# Mutating a nanobody against Ignicoccus riboflavin kinase

Our target is riboflavin kinase from Ignicoccus: MLAALYYVLKGDPYKALKEDLESLKKAKLLTEDLRITEKGMELIQQLISKPISLKGKVVSGDGEGRYYLSLEGYRRQVREKLGFDPFPGTLNVLLDPTSTEKKSTLMFKRPIILKGFTENGKRYGEVLAFPARVSGVEAALVIPLKTHHPPEIIELISPVELRKALKLKDGDEVEVLVY

Our starting nanobody, numbered sequentially along its chain, is: EVQLQASGGGLVQAGGSLRLSCAASGRTFGLLSSAWFRQAPGKEREFVTAINWINGSTSYTDSVKGRFTISRDNAKNTVYLEMNSLKPEDTAVYYCATGKKLFYDNKISESTFDYWGQGTQVTVSS

In silico complex, binder last:
């Protein structure tokens, strides 16, 4: 049902299941001609405004985060758009199944866009970012558009080294609030 | 705190075109909508146009439909107003506004928006 609401929001209502569209009409979230109602817009507003709580376990990455955060093209944009100078590295988290499903609601939020750029003769892609907190510590969830990570893996950047600041080891549970 | 900088105003002859910009700075995450309002001398500030950032949906006051176009650049946190076929009655100070609320048709007021720019003067000569 949420996926159907998203398709309508993006102007593609016929990608949604007919039964989901009918459910949305019965809930007075859509009109008969598939426009989003005031009630539907209020629900979308709540989905966007409410922080999403994701839970998972710390896992090791392949070190790519250190390399990408050494690039001035990304670092400058993080400073300008997220308001912090990032520690060169990422915290990788393997989400539990409920949190992996909840992560899909990020589709409603407005991402911060780190634009692609060319540096040292190589083209680097666009990255979506969402302000976040990891156990209360300032962070951002980052999603490269060409990510090869499974959907249950998330990457976090922060002005501090999160593993040290939170005394985290692989397998430790963490909570990530995404805004 | 969000700060808005409106620019691009000026003097133009009737039938001419102008492009206004409104750049947002500061804590801009969570901004979901932007708008342009205008205030002619001796009149109350009135709604001109708005855009939702999430899906690009727009609303226009009747007097500017077909002549004005609002657009956005999410990466730059900037909203634009392309004004074509300008008329002397378009003369006003144009204010950009932004906020953390989405709008839907027929429910747009000044209270929808949390942050306001200083305005930029548009003068259309006959």

All the structures and effects on binding we discuss are computed predictions, not laboratory measurements.

## Leu102Val and Lys107Met

We begin in the binder's CDR3 loop. Leu102 rests against the target's helical Met41 and Ile44, with a backbone hydrogen bond to its Gln45, while Lys107 grazes target Glu38.

Leu102Val with Lys107Met is predicted to be very harmful, so the starting design remains the template, our best so far. No reliable pose emerges. Perhaps valine is too short to reach the helix, though either mutation could be responsible.

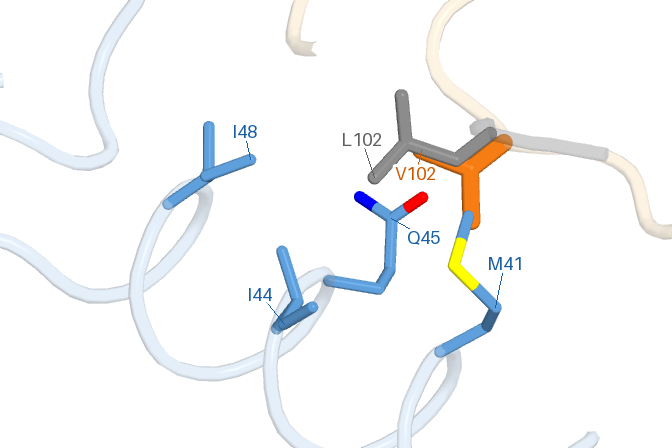
Leu102Val is overlaid on the template's pose, old side chain gray and new orange, with target Met41, Ile44, Gln45 and Ile48 blue. Throughout, dashed lines are the polar contacts of just the one model drawn; the discussion ignores those that don't recur across predictions.

## Phe29Tyr, Leu31Trp and Leu32Tyr

Now we turn to CDR1, where Phe29 touches target Pro131, Leu31's backbone hydrogen-bonds to target Arg110, and Leu32 meets target Ile48.

This variant is superior by the score and becomes the template. Tyr29 adds target Ile112, and Trp31 lies against target Arg110. Tyr32 spans the target's Ile48, Lys109 and Arg110, hydrogen-bonding to the arginine's backbone. Broad rings plausibly suit the long hydrocarbon stems of lysine and arginine, outweighing some packing lost in CDR2.

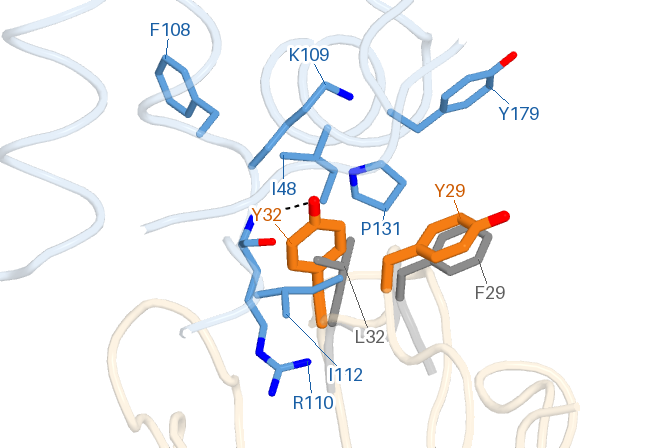
Leu32Tyr and Phe29Tyr appear with target Ile48, Lys109, Arg110, Ile112 and Pro131.

## Arg27Ile and Tyr29His

In the same loop, Arg27 touches target Leu82 and forms a salt bridge with target Glu138. Tyr29 covers the target's Ile112 and Pro131.

The pair is predicted to be harmful, and we keep the template. Ile27 cannot form the bridge and only brushes the leucine, while His29 retains just the proline. Either loss could matter.

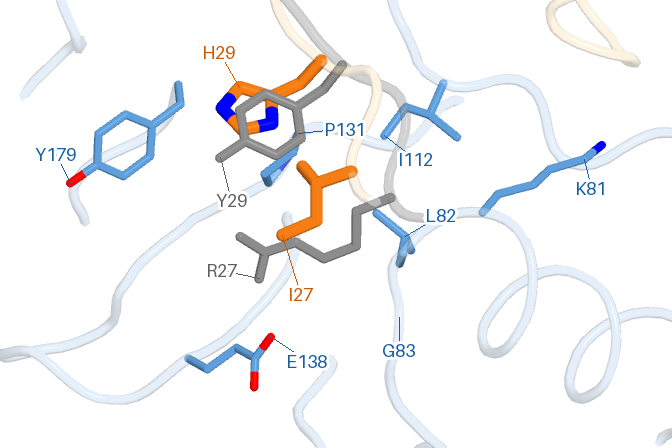
Tyr29His and Arg27Ile are shown with target Leu82, Ile112, Pro131 and Glu138.

## Tyr32His and Leu102Lys

What about more polar side chains? Binder Tyr32 spans target Ile48, Lys109 and Arg110, and binder Leu102 now sits against target Leu9 and Met41.

By the score, this variant is far inferior, and we drop it. It has no dependable pose, but a charged lysine probably fits poorly among those hydrophobic neighbors, and histidine offers less surface than tyrosine.

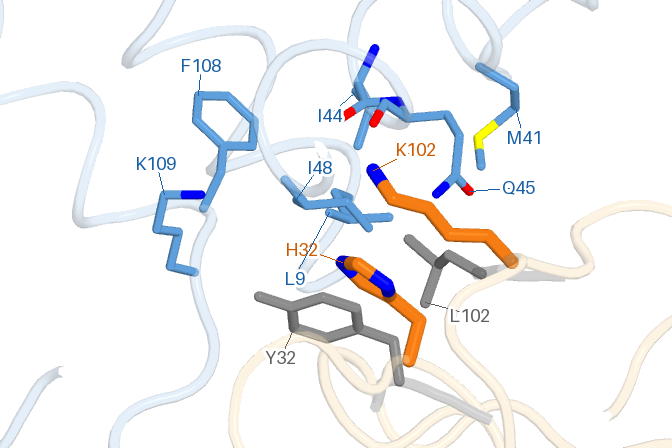
Tyr32His and Leu102Lys are overlaid on the template's pose near target Leu9, Met41, Ile48 and Lys109.

## Ile54Leu, Tyr104Leu and Thr112Glu

Ile54 in CDR2 touches target Leu9, and its backbone bonds to target Lys10. In CDR3, Tyr104 contacts the target's Leu9, Ile36 and Met41, hydrogen-bonding to Ile36's backbone. Binder Thr112 has no steady partner.

The combination is predicted to be harmful, so the template stands. Leu54 shifts its packing to target Phe108, and Leu104 meets target Glu38 and Met41 without the tyrosine's hydrogen bond. Glu112 finds no partner. These contacts don't single out a cause.

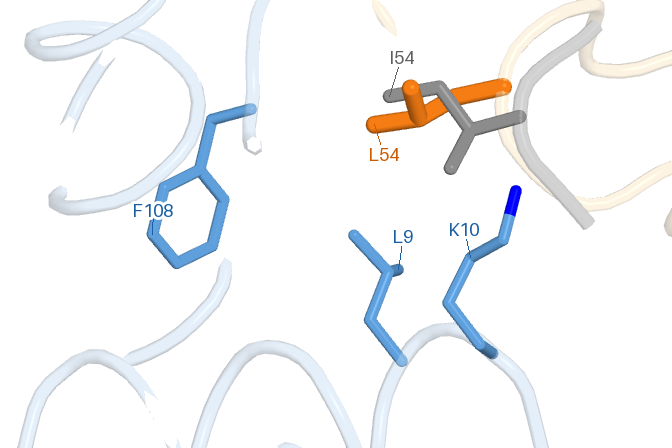
Ile54Leu appears beside target Leu9, Lys10 and Phe108.

## Gly26Phe, Arg27Ile and Ile54Asn

Gly26 in CDR1 skims target Glu80 and Lys81, its neighbor Arg27 pairs with target Glu138, and Ile54 leans on target Leu9.

We discard this variant, which is far inferior by the score and cannot be placed reliably. Lost glycine flexibility, a lost salt bridge or lost hydrophobic packing might each contribute.

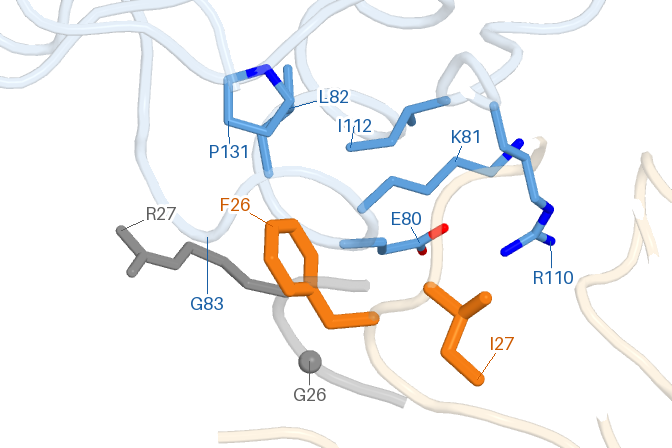
Arg27Ile and Gly26Phe are overlaid on the template's pose beside target Glu80, Lys81, Leu82 and Gly83.

## Thr28Ala, Tyr29Thr and Ile54Val

Here three binder side chains shrink. Thr28 lightly touches target Lys81 and Ile112, Tyr29 covers target Ile112 and Pro131, and Ile54 meets target Leu9.

Together the mutations are predicted to be very harmful, and none is kept. Without a trustworthy pose, we can only suspect that the smaller residues leave gaps.

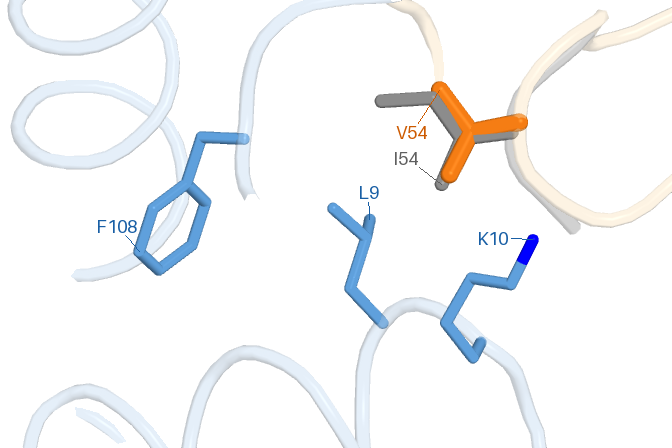
Ile54Val is drawn with target Leu9, Lys10 and Phe108.

## Asn52Met, Ile54Leu and Tyr104Leu

The two leucines return, now with a mutation at CDR2's Asn52, which has no steady contact. Again, Ile54 touches target Leu9, and Tyr104 touches target Leu9, Ile36 and Met41.

This variant is superior by the score, giving us a new template. Met52 just reaches target Met41, Leu54 meets target Phe108 and Arg110, and Leu104 meets target Glu38 and Met41. Binder Leu102 gains packing against target Ile44 and Gln45.

So the same leucines lose alongside Thr112Glu and win alongside Asn52Met. Methionine may help near this hydrophobic patch, glutamate may hurt, or both.

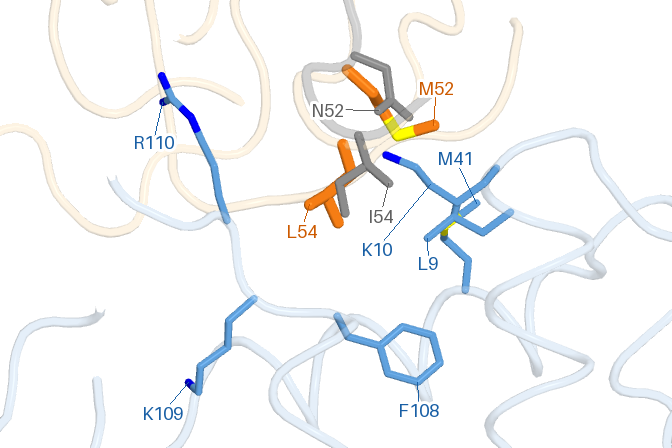
Ile54Leu and Asn52Met appear with target Leu9, Lys10, Met41, Phe108 and Arg110.

## Tyr32Phe, Lys100Arg and Lys107Trp

Binder Tyr32 hydrogen-bonds to the backbone of target Arg110. In CDR3, Lys100's backbone bonds to target Gln45, and Lys107 now forms a salt bridge with target Glu38.

These mutations are predicted to be very harmful, leaving the template unchanged. No convincing pose appears. Removing both the hydroxyl and the bridging charge may cost too much polar anchoring.

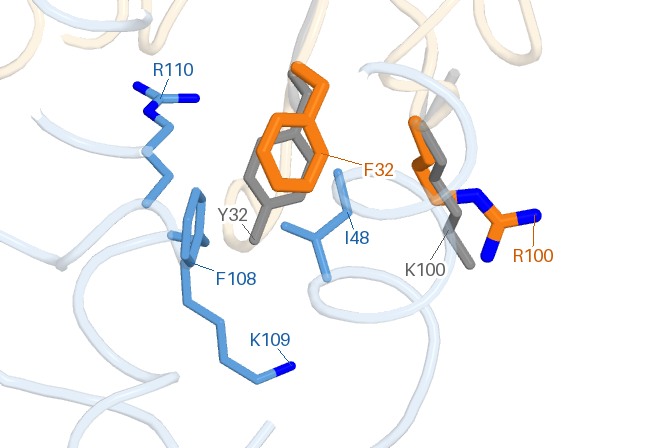
Tyr32Phe and Lys100Arg are overlaid on the template's pose with target Ile48, Phe108, Lys109 and Arg110.

## Thr28Glu and Gly30Asn

Back in CDR1, neither Thr28 nor Gly30 holds a steady contact with the target.

The pair is predicted to be helpful and joins the template. Neither new residue engages the target steadily, but binder Trp31 regains packing against target Arg110, which had lapsed. The loop may settle differently, though the contacts don't tell us why.

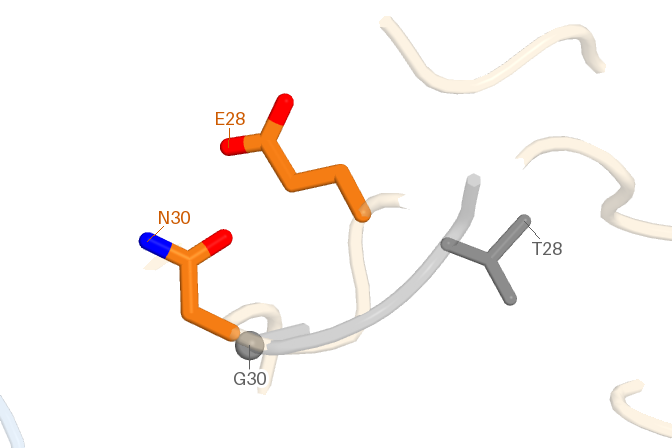
Thr28Glu and Gly30Asn are shown with no target residue close enough to draw.

## Tyr29Phe and Tyr32Phe

This variant removes only two hydroxyl groups. Binder Tyr29 now hydrogen-bonds to the target's backbone at Lys81, and Tyr32 does so at Arg110.

It is inferior by the score, so the tyrosines stay. Both rings still pack, and Phe29 even adds target Pro131 and a backbone bond to target Arg110. But both original hydrogen bonds vanish, suggesting that at least one hydroxyl matters.

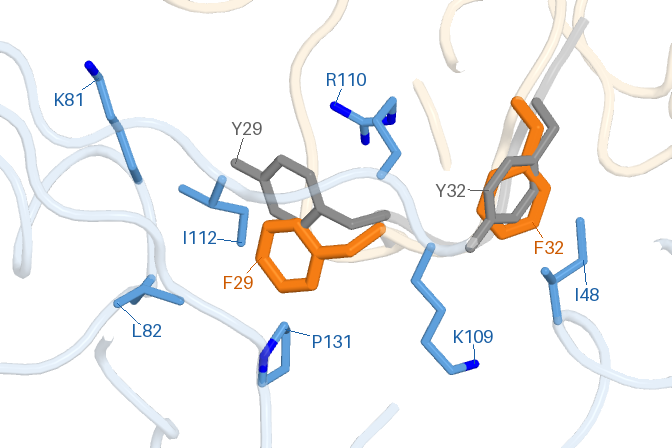
Tyr29Phe and Tyr32Phe appear with target Ile48, Lys81, Arg110, Ile112 and Pro131.

## Leu54Trp, Lys100Ser and Lys101Asn

In this template, Leu54 touches target Leu9 and bonds through its backbone to target Lys10. Lys100's backbone bonds to target Gln45, which Lys101 grazes.

The set is predicted to be very harmful, and we leave it behind. The nanobody docks differently: Trp54 meets target Leu9, Ile36 and Met41, Ser100 meets target Arg110, and Asn101 has no steady partner. Tryptophan's bulk may drive the shift, but two positive charges also disappear.

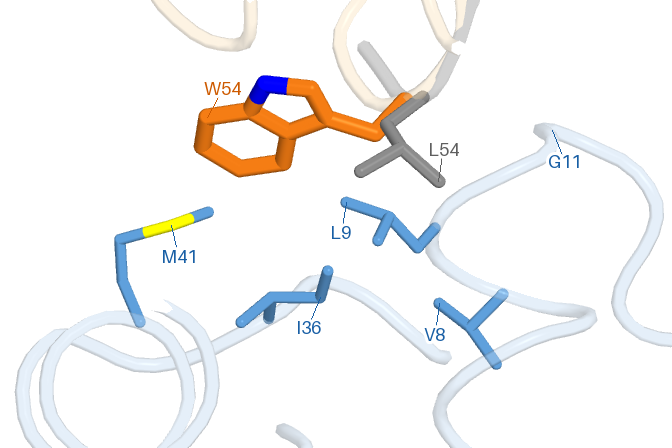
Leu54Trp is shown near target Leu9, Ile36 and Met41, with the template overlaid on the variant's pose.

## Arg27Ile, Tyr29Phe and Leu104Phe

Binder Arg27 now rests on target Gly83, Tyr29 engages target Lys81 and Ile112, and Leu104 touches target Glu38.

By the score the variant is far inferior, so the template holds. Its pose is uncertain. Ile27 and Phe29 have each appeared in other losing variants, which casts suspicion on them without isolating either.

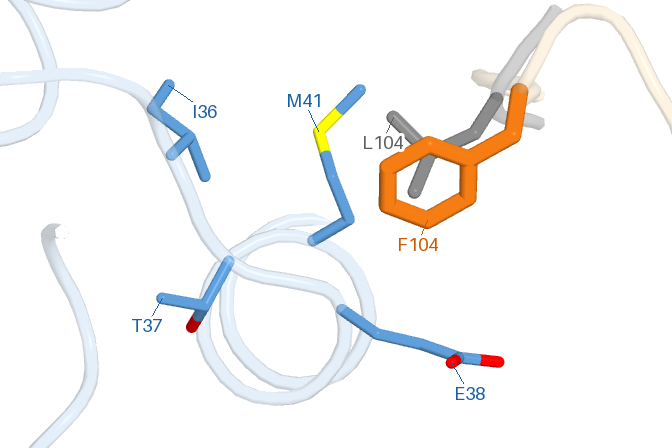
Leu104Phe is drawn beside target Ile36, Thr37, Glu38 and Met41.

## Lys100Arg, Leu102Phe and Leu104Phe

In CDR3, Leu102 lies along the target's Met41, Ile44, Gln45 and Ile48. Lys100's backbone bonds to that same Gln45, and Leu104 touches target Glu38.

Enlarging all three is predicted to be harmful, and we retain the template. Phe102 keeps the leucine's contacts and Phe104 adds target Met41, but Arg100 loses the hydrogen bond. The extra bulk apparently brings too little to compensate.

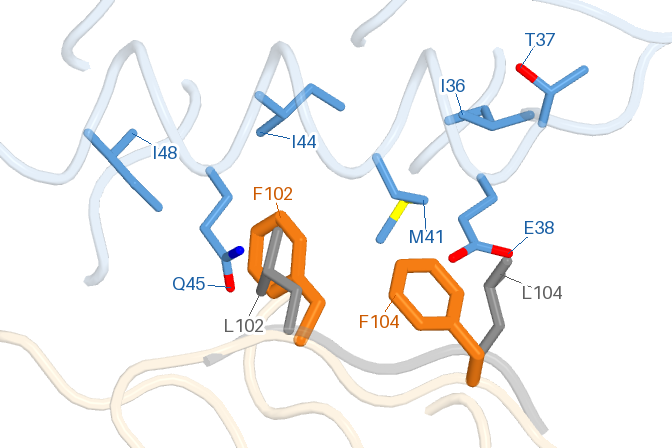
Leu102Phe and Leu104Phe appear along target Glu38, Met41, Ile44, Gln45 and Ile48.

## Leu54Phe and Asn55Thr

Both CDR2 residues touch target Leu9. Asn55 hydrogen-bonds to its backbone, while Leu54's own backbone bonds to target Lys10.

This variant is inferior by the score and is not kept. Phe54 meets target Leu9 and Phe108, and Thr55 meets target Leu9 and Lys10, but both hydrogen bonds disappear. Binder Tyr32 switches its bond from target Arg110 to Ile48, and binder Ser57 gains one to target Leu9. The rearranged network is presumably a poorer fit.

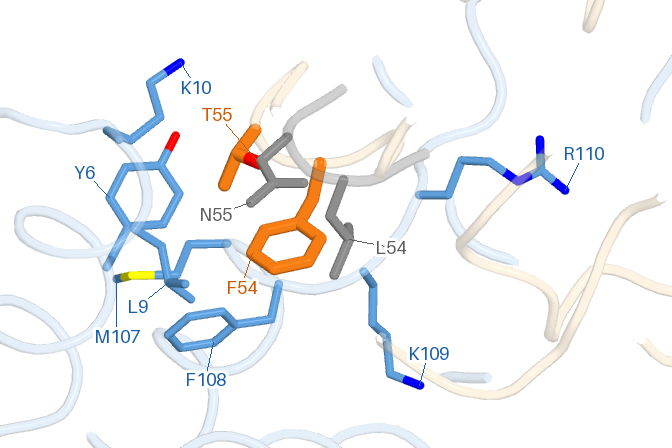
Leu54Phe and Asn55Thr are shown with target Leu9, Lys10, Phe108 and Arg110.

## The mutations carried forward

Our best design carries Thr28Glu, Phe29Tyr, Gly30Asn, Leu31Trp, Leu32Tyr, Asn52Met, Ile54Leu and Tyr104Leu. It is far superior to the start by the score, with a confidently predicted interface.

Its sequence is: EVQLQASGGGLVQAGGSLRLSCAASGREYNWYSSAWFRQAPGKEREFVTAIMWLNGSTSYTDSVKGRFTISRDNAKNTVYLEMNSLKPEDTAVYYCATGKKLFLDNKISESTFDYWGQGTQVTVSS

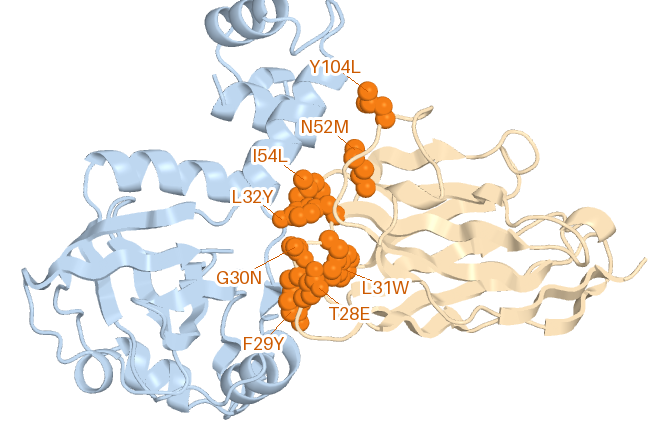
The whole complex shows the target pale blue, the binder pale orange and the mutated side chains as orange spheres.

So what does this target want? In CDR1, the predictions favor aromatics: Trp31 and Tyr32 around target Arg110, and Tyr29 against target Ile112, with both tyrosines bonding to the target's backbone. Binder Trp53 and Asn77 also engage that arginine, though neither is varied here.

Elsewhere they favor medium-sized hydrophobic side chains: Leu102 along the target helix from Met41 to Ile48, Met52 and Leu104 nearby, and Leu54 on target Leu9. They also favor keeping binder Arg27 and the hydrogen bonds from Asn55 and the backbones of Leu54, Lys100 and Leu102.

They disfavor variants that strip the CDR1 tyrosines of rings or hydroxyls, put aromatics at binder position 54, or make position 102 smaller, larger or charged. Because every variant combines mutations, these preferences are firmer for the combinations than for any single residue.